User: The target is a DNA primase/polymerase bifunctional N-terminal domain-containing protein from Streptomyces sp. SID3343: MFDLIPAYGRLPQPSPTQNPYAPRLVAAGETFDVVEVDELLGRAVLAVLRTRNVPIGPVLHDRRHRKIGFLIPPTPVNDIPPRDRRTSPRHHGQGAWITFPPPGQPNGGPLTWLIEPTTHHLTDLRRLRTAITEAAHTLTSRARPGVE

The starting nanobody is: DVQLVESGGGLVQPGGSLRLSCAASGRTFSDYTMGWFRQAPGKAREFVVAINSDGSTIDAVSLEGRFTISRDNAKNTVYLQINSLRPEDTAVYYCASDERRSDDSGFFVFNVDYWGQGTLVTVSS

Modelled complex:
Amino acid sequence: MFDLIPAYGRLPQPSPTQNPYAPRLVAAGETFDVVEVDELLGRAVLAVLRTRNVPIGPVLHDRRHRKIGFLIPPTPVNDIPPRDRRTSPRHHGQGAWITFPPPGQPNGGPLTWLIEPTTHHLTDLRRLRTAITEAAHTLTSRARPGVE
Amino acid sequence: DVQLVESGGGLVQPGGSLRLSCAASGRTFSDYTMGWFRQAPGKAREFVVAINSDGSTIDAVSLEGRFTISRDNAKNTVYLQINSLRPEDTAVYYCASDERRSDDSGFFVFNVDYWGQGTLVTVSS
């Protein structure tokens, strides 16, 4: 399952000259946006989404920078709060270009799919934001000493 | 208000080389991430290469190292050296800037604030 099939519409097709073993930059804002969080928070968000049976779309993992990116439906730029564009959880929409893992070797480098784009499904933004808030609270609660 | 003006495009033979320039006007250039994109007729615009303010670079590795970016902050200019040109490199090449410097994003995202008008490169056998 190495061909990319976006959940909403089509990602730009690779040119005939693109090396399938190289990462590529894909424009956000037309068929998808990305919400980026730090790796620890992103893993907790995944756990919350799974516990709540929220369908999860493709998820990017940047091992080098320890970031996790959730692909979501595109949001009009004017509906994205300025702070969300600049600070974590960071919302990347129109005007941003997102690095995707190589289609021919999606697990071979520091950038991988934690959840591969194998369906026409993207994670719902509101459900994602709720899960981010819950996950952040859970991580803060785990920092205090145990009761036992 | 940043204006980006590309130059250096033209007709070249396969196997040849070309150097494109992008002059940025009116702003402190050294704080920006600068990049090159290209768009072949009937195709989506695609990333070629970028250079961060610290001189580190990101390239579209599908181009096999044939595309090298450099910057001259004293001249507010970015260069794209294209070697071993192939007919499939025929495209309009665009300079781009990201003025919202991302200190720790590294190579995950490039947010384009400004585009140049483009310069046409035609590789014809």

Where do they meet?

Advisor: All structures and binding effects here are inferred by computation, not observed. Numbering runs sequentially along each chain.

The nanobody's CDR3 loop lies along a target strand, with F108, F110 and V112 pairing backbone to backbone with target T99, W97 and G95. Nanobody V109 rests on target H92 and I98. In the framework, F37 and W115 meet target W97, and F47 meets target L25. Each variant is compared with the template, the best design so far.

User: What about S to T at position 105 and F to R at 107, in CDR3?

Advisor: S105 grazes target H65, and F107's backbone hydrogen-bonds to target T99. The variant is expected to be a stronger binder and becomes the template. T105 has no steady contact, while R107's backbone bonds to target D62. Nanobody F108 gains contact with target K67, and N111 bonds to target H92, so a better-seated loop may explain the gain.

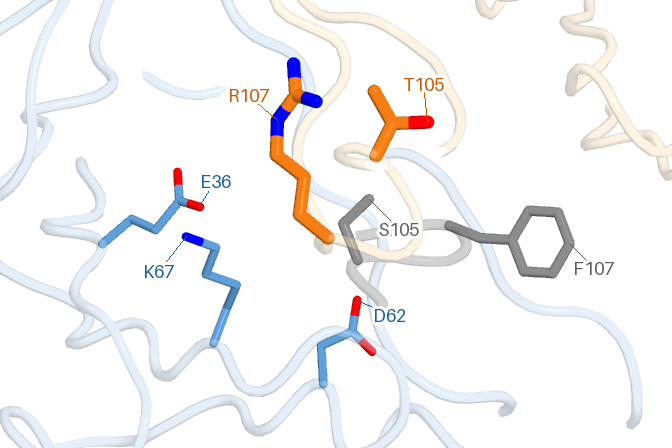
F to R at 107 and S to T at 105 near target E36, D62 and K67, with old side chains gray, new ones orange and target residues blue. Only one of the repeated predictions is pictured each time, with dashes for its possible hydrogen bonds; only those that persist from model to model count as bonds in the text.

User: Next, R to H at position 100, D to S at 103, R to L at 107 and V to T at 112?

Advisor: R100 forms a salt bridge with target E36 but sits near the target's positive K67 and R90. D103 brushes target H65, while R107 and V112 make backbone bonds to target D62 and G95.

A stronger binder is expected, and all four changes carry forward. L107 lies against target D62, its backbone bonding to both D62 and T99, and T112 adds a bond to target G95. These may outweigh losing the salt bridge and nanobody N111's bond. H100 makes only faint contact, and S103 nothing steady.

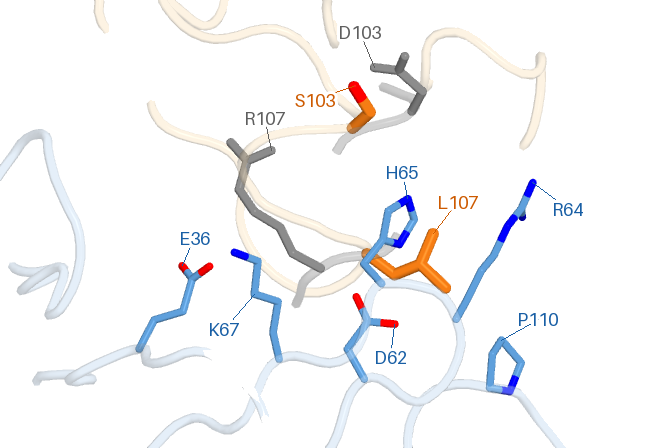
R to L at 107 and D to S at 103 near target D62, R64 and H65.

User: And L to M at position 107, F to D at 108, F to L at 110 and T to V at 112?

Advisor: L107 and T112 hold the bonds just described, F108 skims target D62, W97 and T99, and F110 pairs with W97. This is expected to be a weaker binder. The pose shifts: M107 moves to target E36, L60 and K67, D108 takes over the backbone bonds to D62 and T99, and nanobody I58 leaves target T99. L110 stays paired, but valine lacks threonine's hydroxyl, and losing that extra bond may contribute.

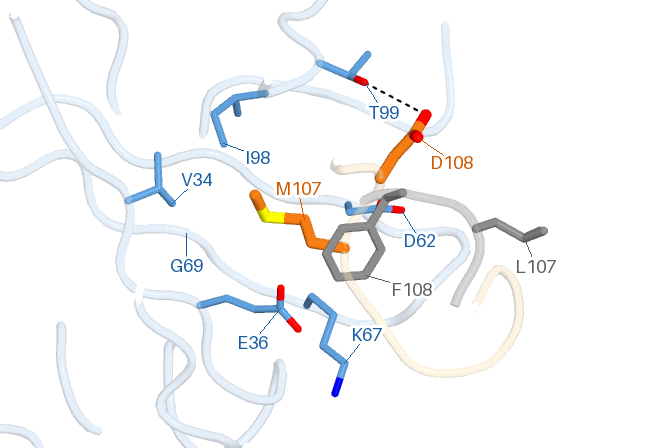
L to M at 107 and F to D at 108 near target E36, D62, K67 and T99.

User: How about E to D at position 99 and F to W at 108?

Advisor: Nanobody E99 grazes target R86, and F108 has only its light contacts. Expected binding is about the same, so the template stays. D99 has no steady partner. W108 lies on target T99 with a backbone bond to it, and nanobody F110 reaches target L25, without evident benefit.

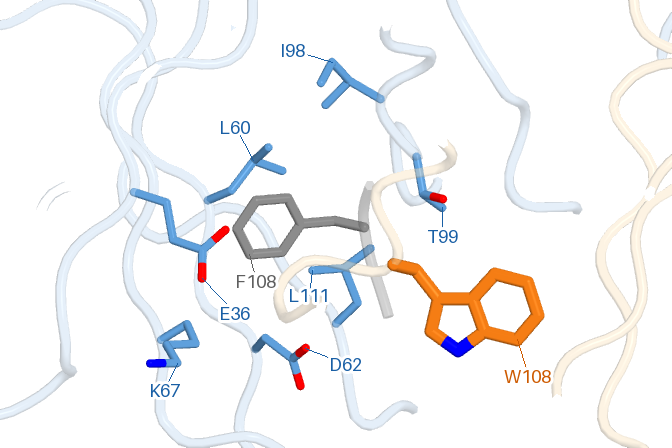
F to W at 108 near target L60, D62 and T99.

User: What of D to M at position 54, L to Y at 107 and N to L at 111?

Advisor: D54, in CDR2, has no steady partner. L107 sits on target D62, and N111 on target A96. The variant is expected to be a far weaker binder. No reliable pose emerges, so contacts cannot explain why.

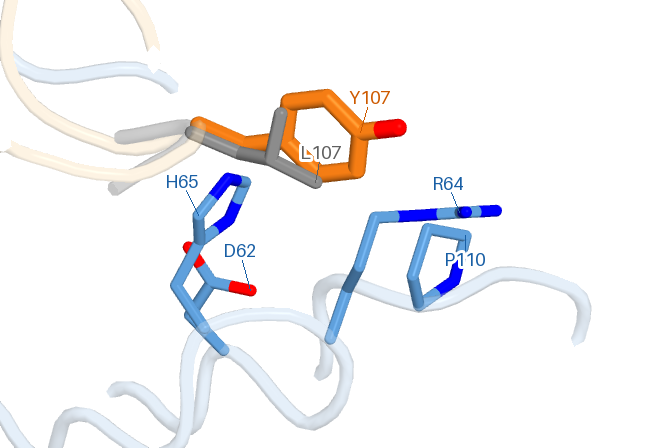
L to Y at 107 near target D62, R64 and P110.

User: Suppose S to V at position 103, V to T at 109 and F to Y at 110?

Advisor: S103 is free, V109 rests on target H92 and I98, and F110 pairs with target W97. A much weaker binder is expected, with no dependable placement. The added hydroxyls may suit this largely nonpolar stretch poorly.

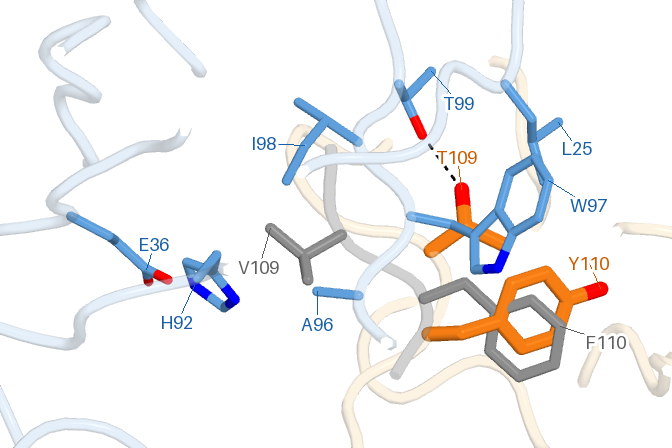
V to T at 109 and F to Y at 110 near target H92, W97 and I98.

User: S to N at position 103 with L to K at 107?

Advisor: S103 lacks a lasting contact, while L107 bonds to target D62 and T99. This pair is expected to make a far weaker binder, and the pose is unresolved. Positive charge alone is an unconvincing cause, since arginine at 107 belongs to an earlier improvement.

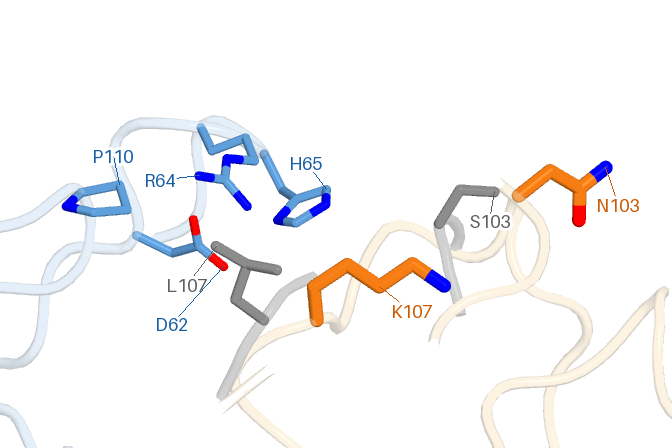
L to K at 107 and S to N at 103 near target D62, R64 and H65.

User: What happens with I to A at position 58, F to K at 108 and F to M at 110?

Advisor: I58, in CDR2, covers target L25 and T99. F108 lightly meets target D62, W97 and T99, and F110 pairs with W97. The expectation is a much weaker binder. A58 hardly reaches L25, and the loop slips: K108 lands on target H92 and A96, while nanobody L107 and V109 pair with target T99 and W97. M110 keeps its backbone bond. Losing nonpolar bulk probably loosens the strand's alignment.

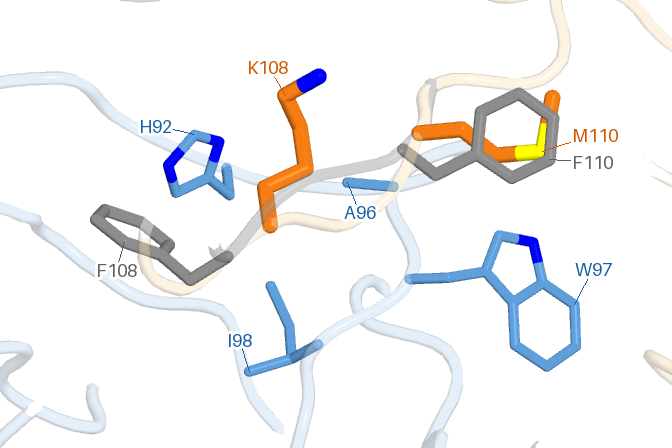
F to K at 108 and F to M at 110 near target H92, A96 and W97.

User: Consider S to L at position 103, T to Y at 105, F to W at 108 and V to Q at 109.

Advisor: S103 is free, T105 skims target E36 and R90, F108 touches lightly, and V109 sits on target H92 and I98. Together these are expected to give a far weaker binder, with no trustworthy pose. Tryptophan at 108 is tolerated earlier, so suspicion falls on the others, perhaps the polar glutamine.

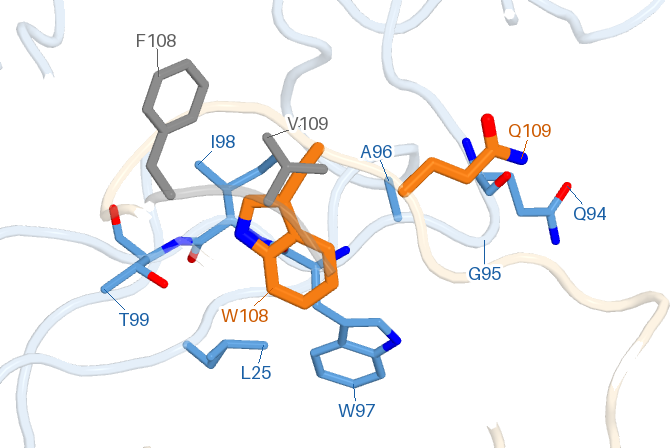
F to W at 108 and V to Q at 109 near target W97, I98 and T99.

User: And I to H at position 58, L to V at 107 and V to F at 109?

Advisor: The old residues lie on target L25 and T99, on D62, and on H92 and I98, respectively. This variant is expected to be a much weaker binder and has no settled pose. Reshaping three aliphatic contacts at once may spoil the fit.

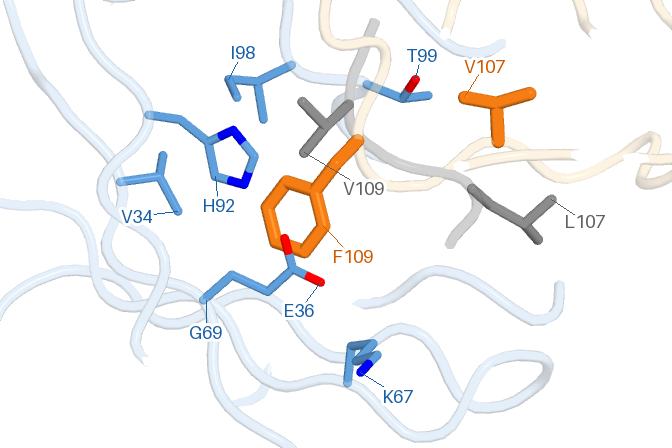
L to V at 107 and V to F at 109 near target E36, H92 and I98.

User: What about E to D at position 99, G to I at 106 and F to M at 110?

Advisor: Nanobody E99 grazes target R86, G106 brushes target D62 and H65, and F110 pairs with target W97. A far weaker binder is expected. Yet D99 gains a salt bridge with R86, M110 stays paired, and I106 skims target H65 and T99. The contacts leave the drop unexplained.

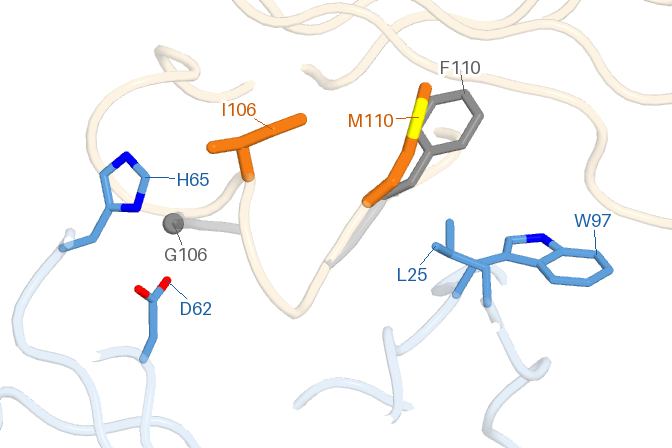
G to I at 106 and F to M at 110 near target D62, H65 and W97.

User: D to R at position 54 with G to V at 106?

Advisor: D54 has no regular partner, and G106 just reaches target D62 and H65. The result is expected to be a much weaker binder, without a reliable pose. Valine, branched near the backbone like isoleucine, may hinder the loop's bend, though the charge reversal could also matter.

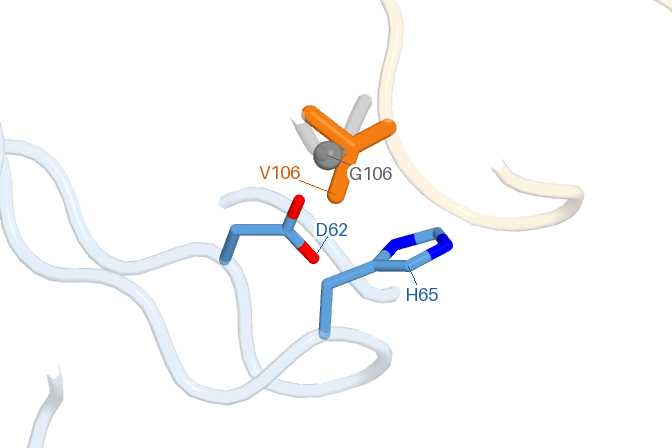
G to V at 106 near target D62 and H65.

User: How about H to R at position 100, G to P at 106 and V to I at 109?

Advisor: H100 grazes target R86 and R90, G106 brushes target D62 and H65, and V109 rests on target H92 and I98. This variant is expected to be a far stronger binder and becomes the template.

R100 restores the salt bridge with target E36, despite nearby K67 and R90. P106 sits against target E36 and K67, and I109 stays on H92. Nanobody F108 now nestles against target L60, I68 and G69. Proline's rigid ring may shape the loop to seat F108, though no change is tested alone.

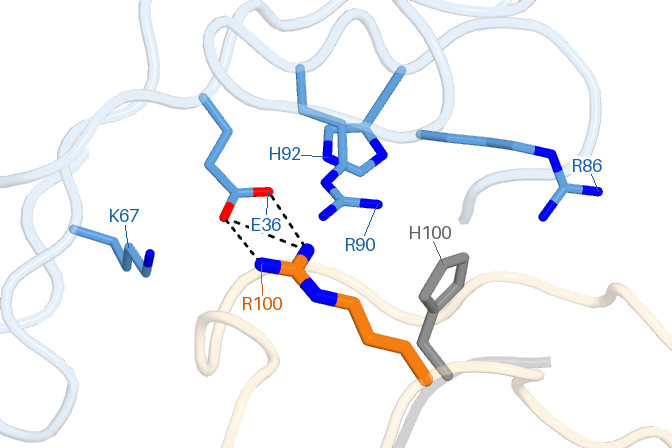
H to R at 100 near target E36, K67 and R90.

User: Then I to F at position 58, P to G at 106 and L to Y at 107?

Advisor: I58 covers target P23, L25 and T99, and P106 meets target E36 and K67. L107 lies among target D62, R64, H65, P110 and L111. A much weaker binder is expected. F58 trades target T99 for R24, G106 makes only faint contact, and Y107 bonds to target R64 and T99 but leaves D62. Nanobody D54 loses the template's salt bridge with target R64, and F108 leaves target I68. The more flexible loop plausibly sits less snugly.

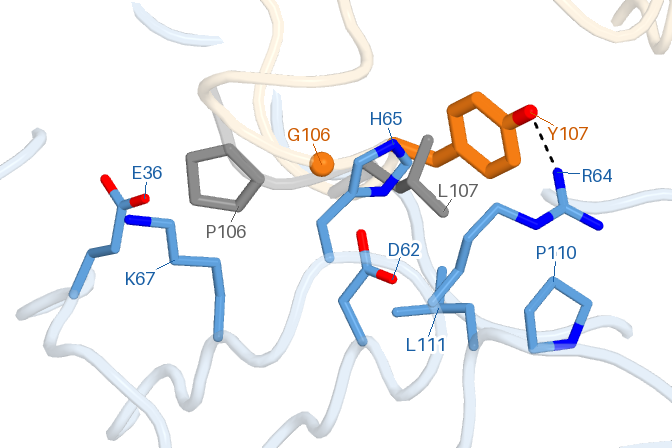
L to Y at 107 and P to G at 106 near target E36, D62 and R64.

User: And T to K at position 105, F to Y at 108, N to H at 111 and T to V at 112?

Advisor: T105 skims target D62 and H65, and F108 fills the patch around target L60. N111 hydrogen-bonds to target H92, and T112 bonds twice to target G95. The variant is expected to be a far weaker binder. Y108 adds bonds to the backbone of target I68 and G69, while K105 grazes H65. However, H111 only rests on target A96, V112 keeps one bond, and nanobody D54's salt bridge disappears. These losses may outweigh the new bonds.

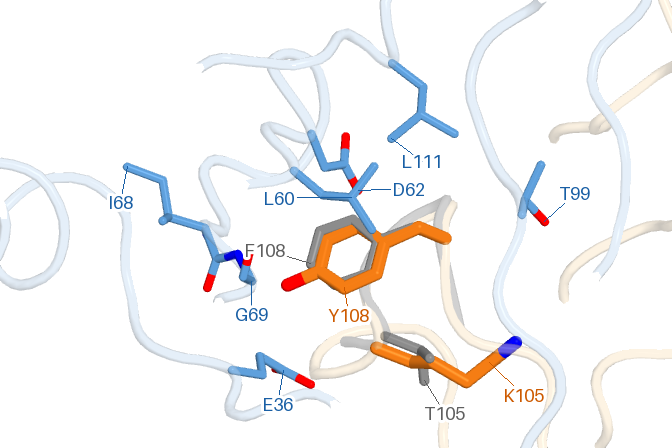
F to Y at 108 and T to K at 105 near target L60, I68 and G69.

User: Which design is best overall?

Advisor: The variant that introduces P106 is expected to be a far stronger binder than the start, with a confidently modelled interface. It carries S103, T105, P106, L107, I109 and T112, with R100 restored: DVQLVESGGGLVQPGGSLRLSCAASGRTFSDYTMGWFRQAPGKAREFVVAINSDGSTIDAVSLEGRFTISRDNAKNTVYLQINSLRPEDTAVYYCASDERRSSDTPLFIFNTDYWGQGTLVTVSS

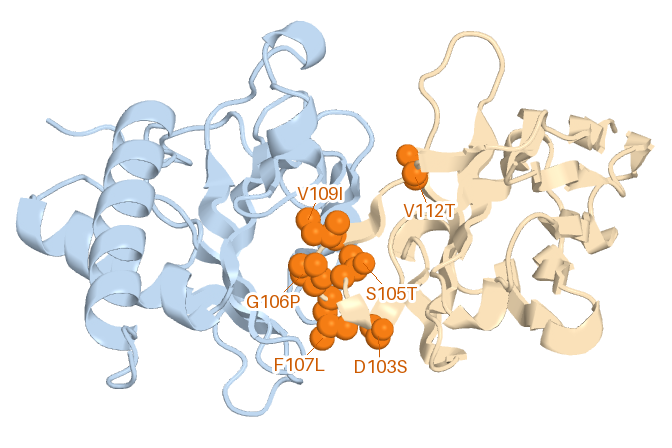
The final complex, with the target pale blue, the nanobody pale orange and side chains differing from the start as orange spheres.

User: What does this target want from a binder?

Advisor: The predictions favor a CDR3 strand pairing through positions 108, 110 and 112 with target T99, W97 and G95. They favor proline at 106, leucine at 107, an aromatic at 108 for the target's L60 patch, and an aliphatic at 109 against target H92. Nanobody F37, F47 and I58 supply nonpolar cover around target W97 and L25. The favored polar contacts join nanobody R100, D54, N111 and T112 to target E36, R64, H92 and G95, respectively.

They disfavor charge at 108, valine or isoleucine at 106, polar or bulky residues at 109, and replacing I58 or F110. Because changes always come in groups, these preferences remain inferences.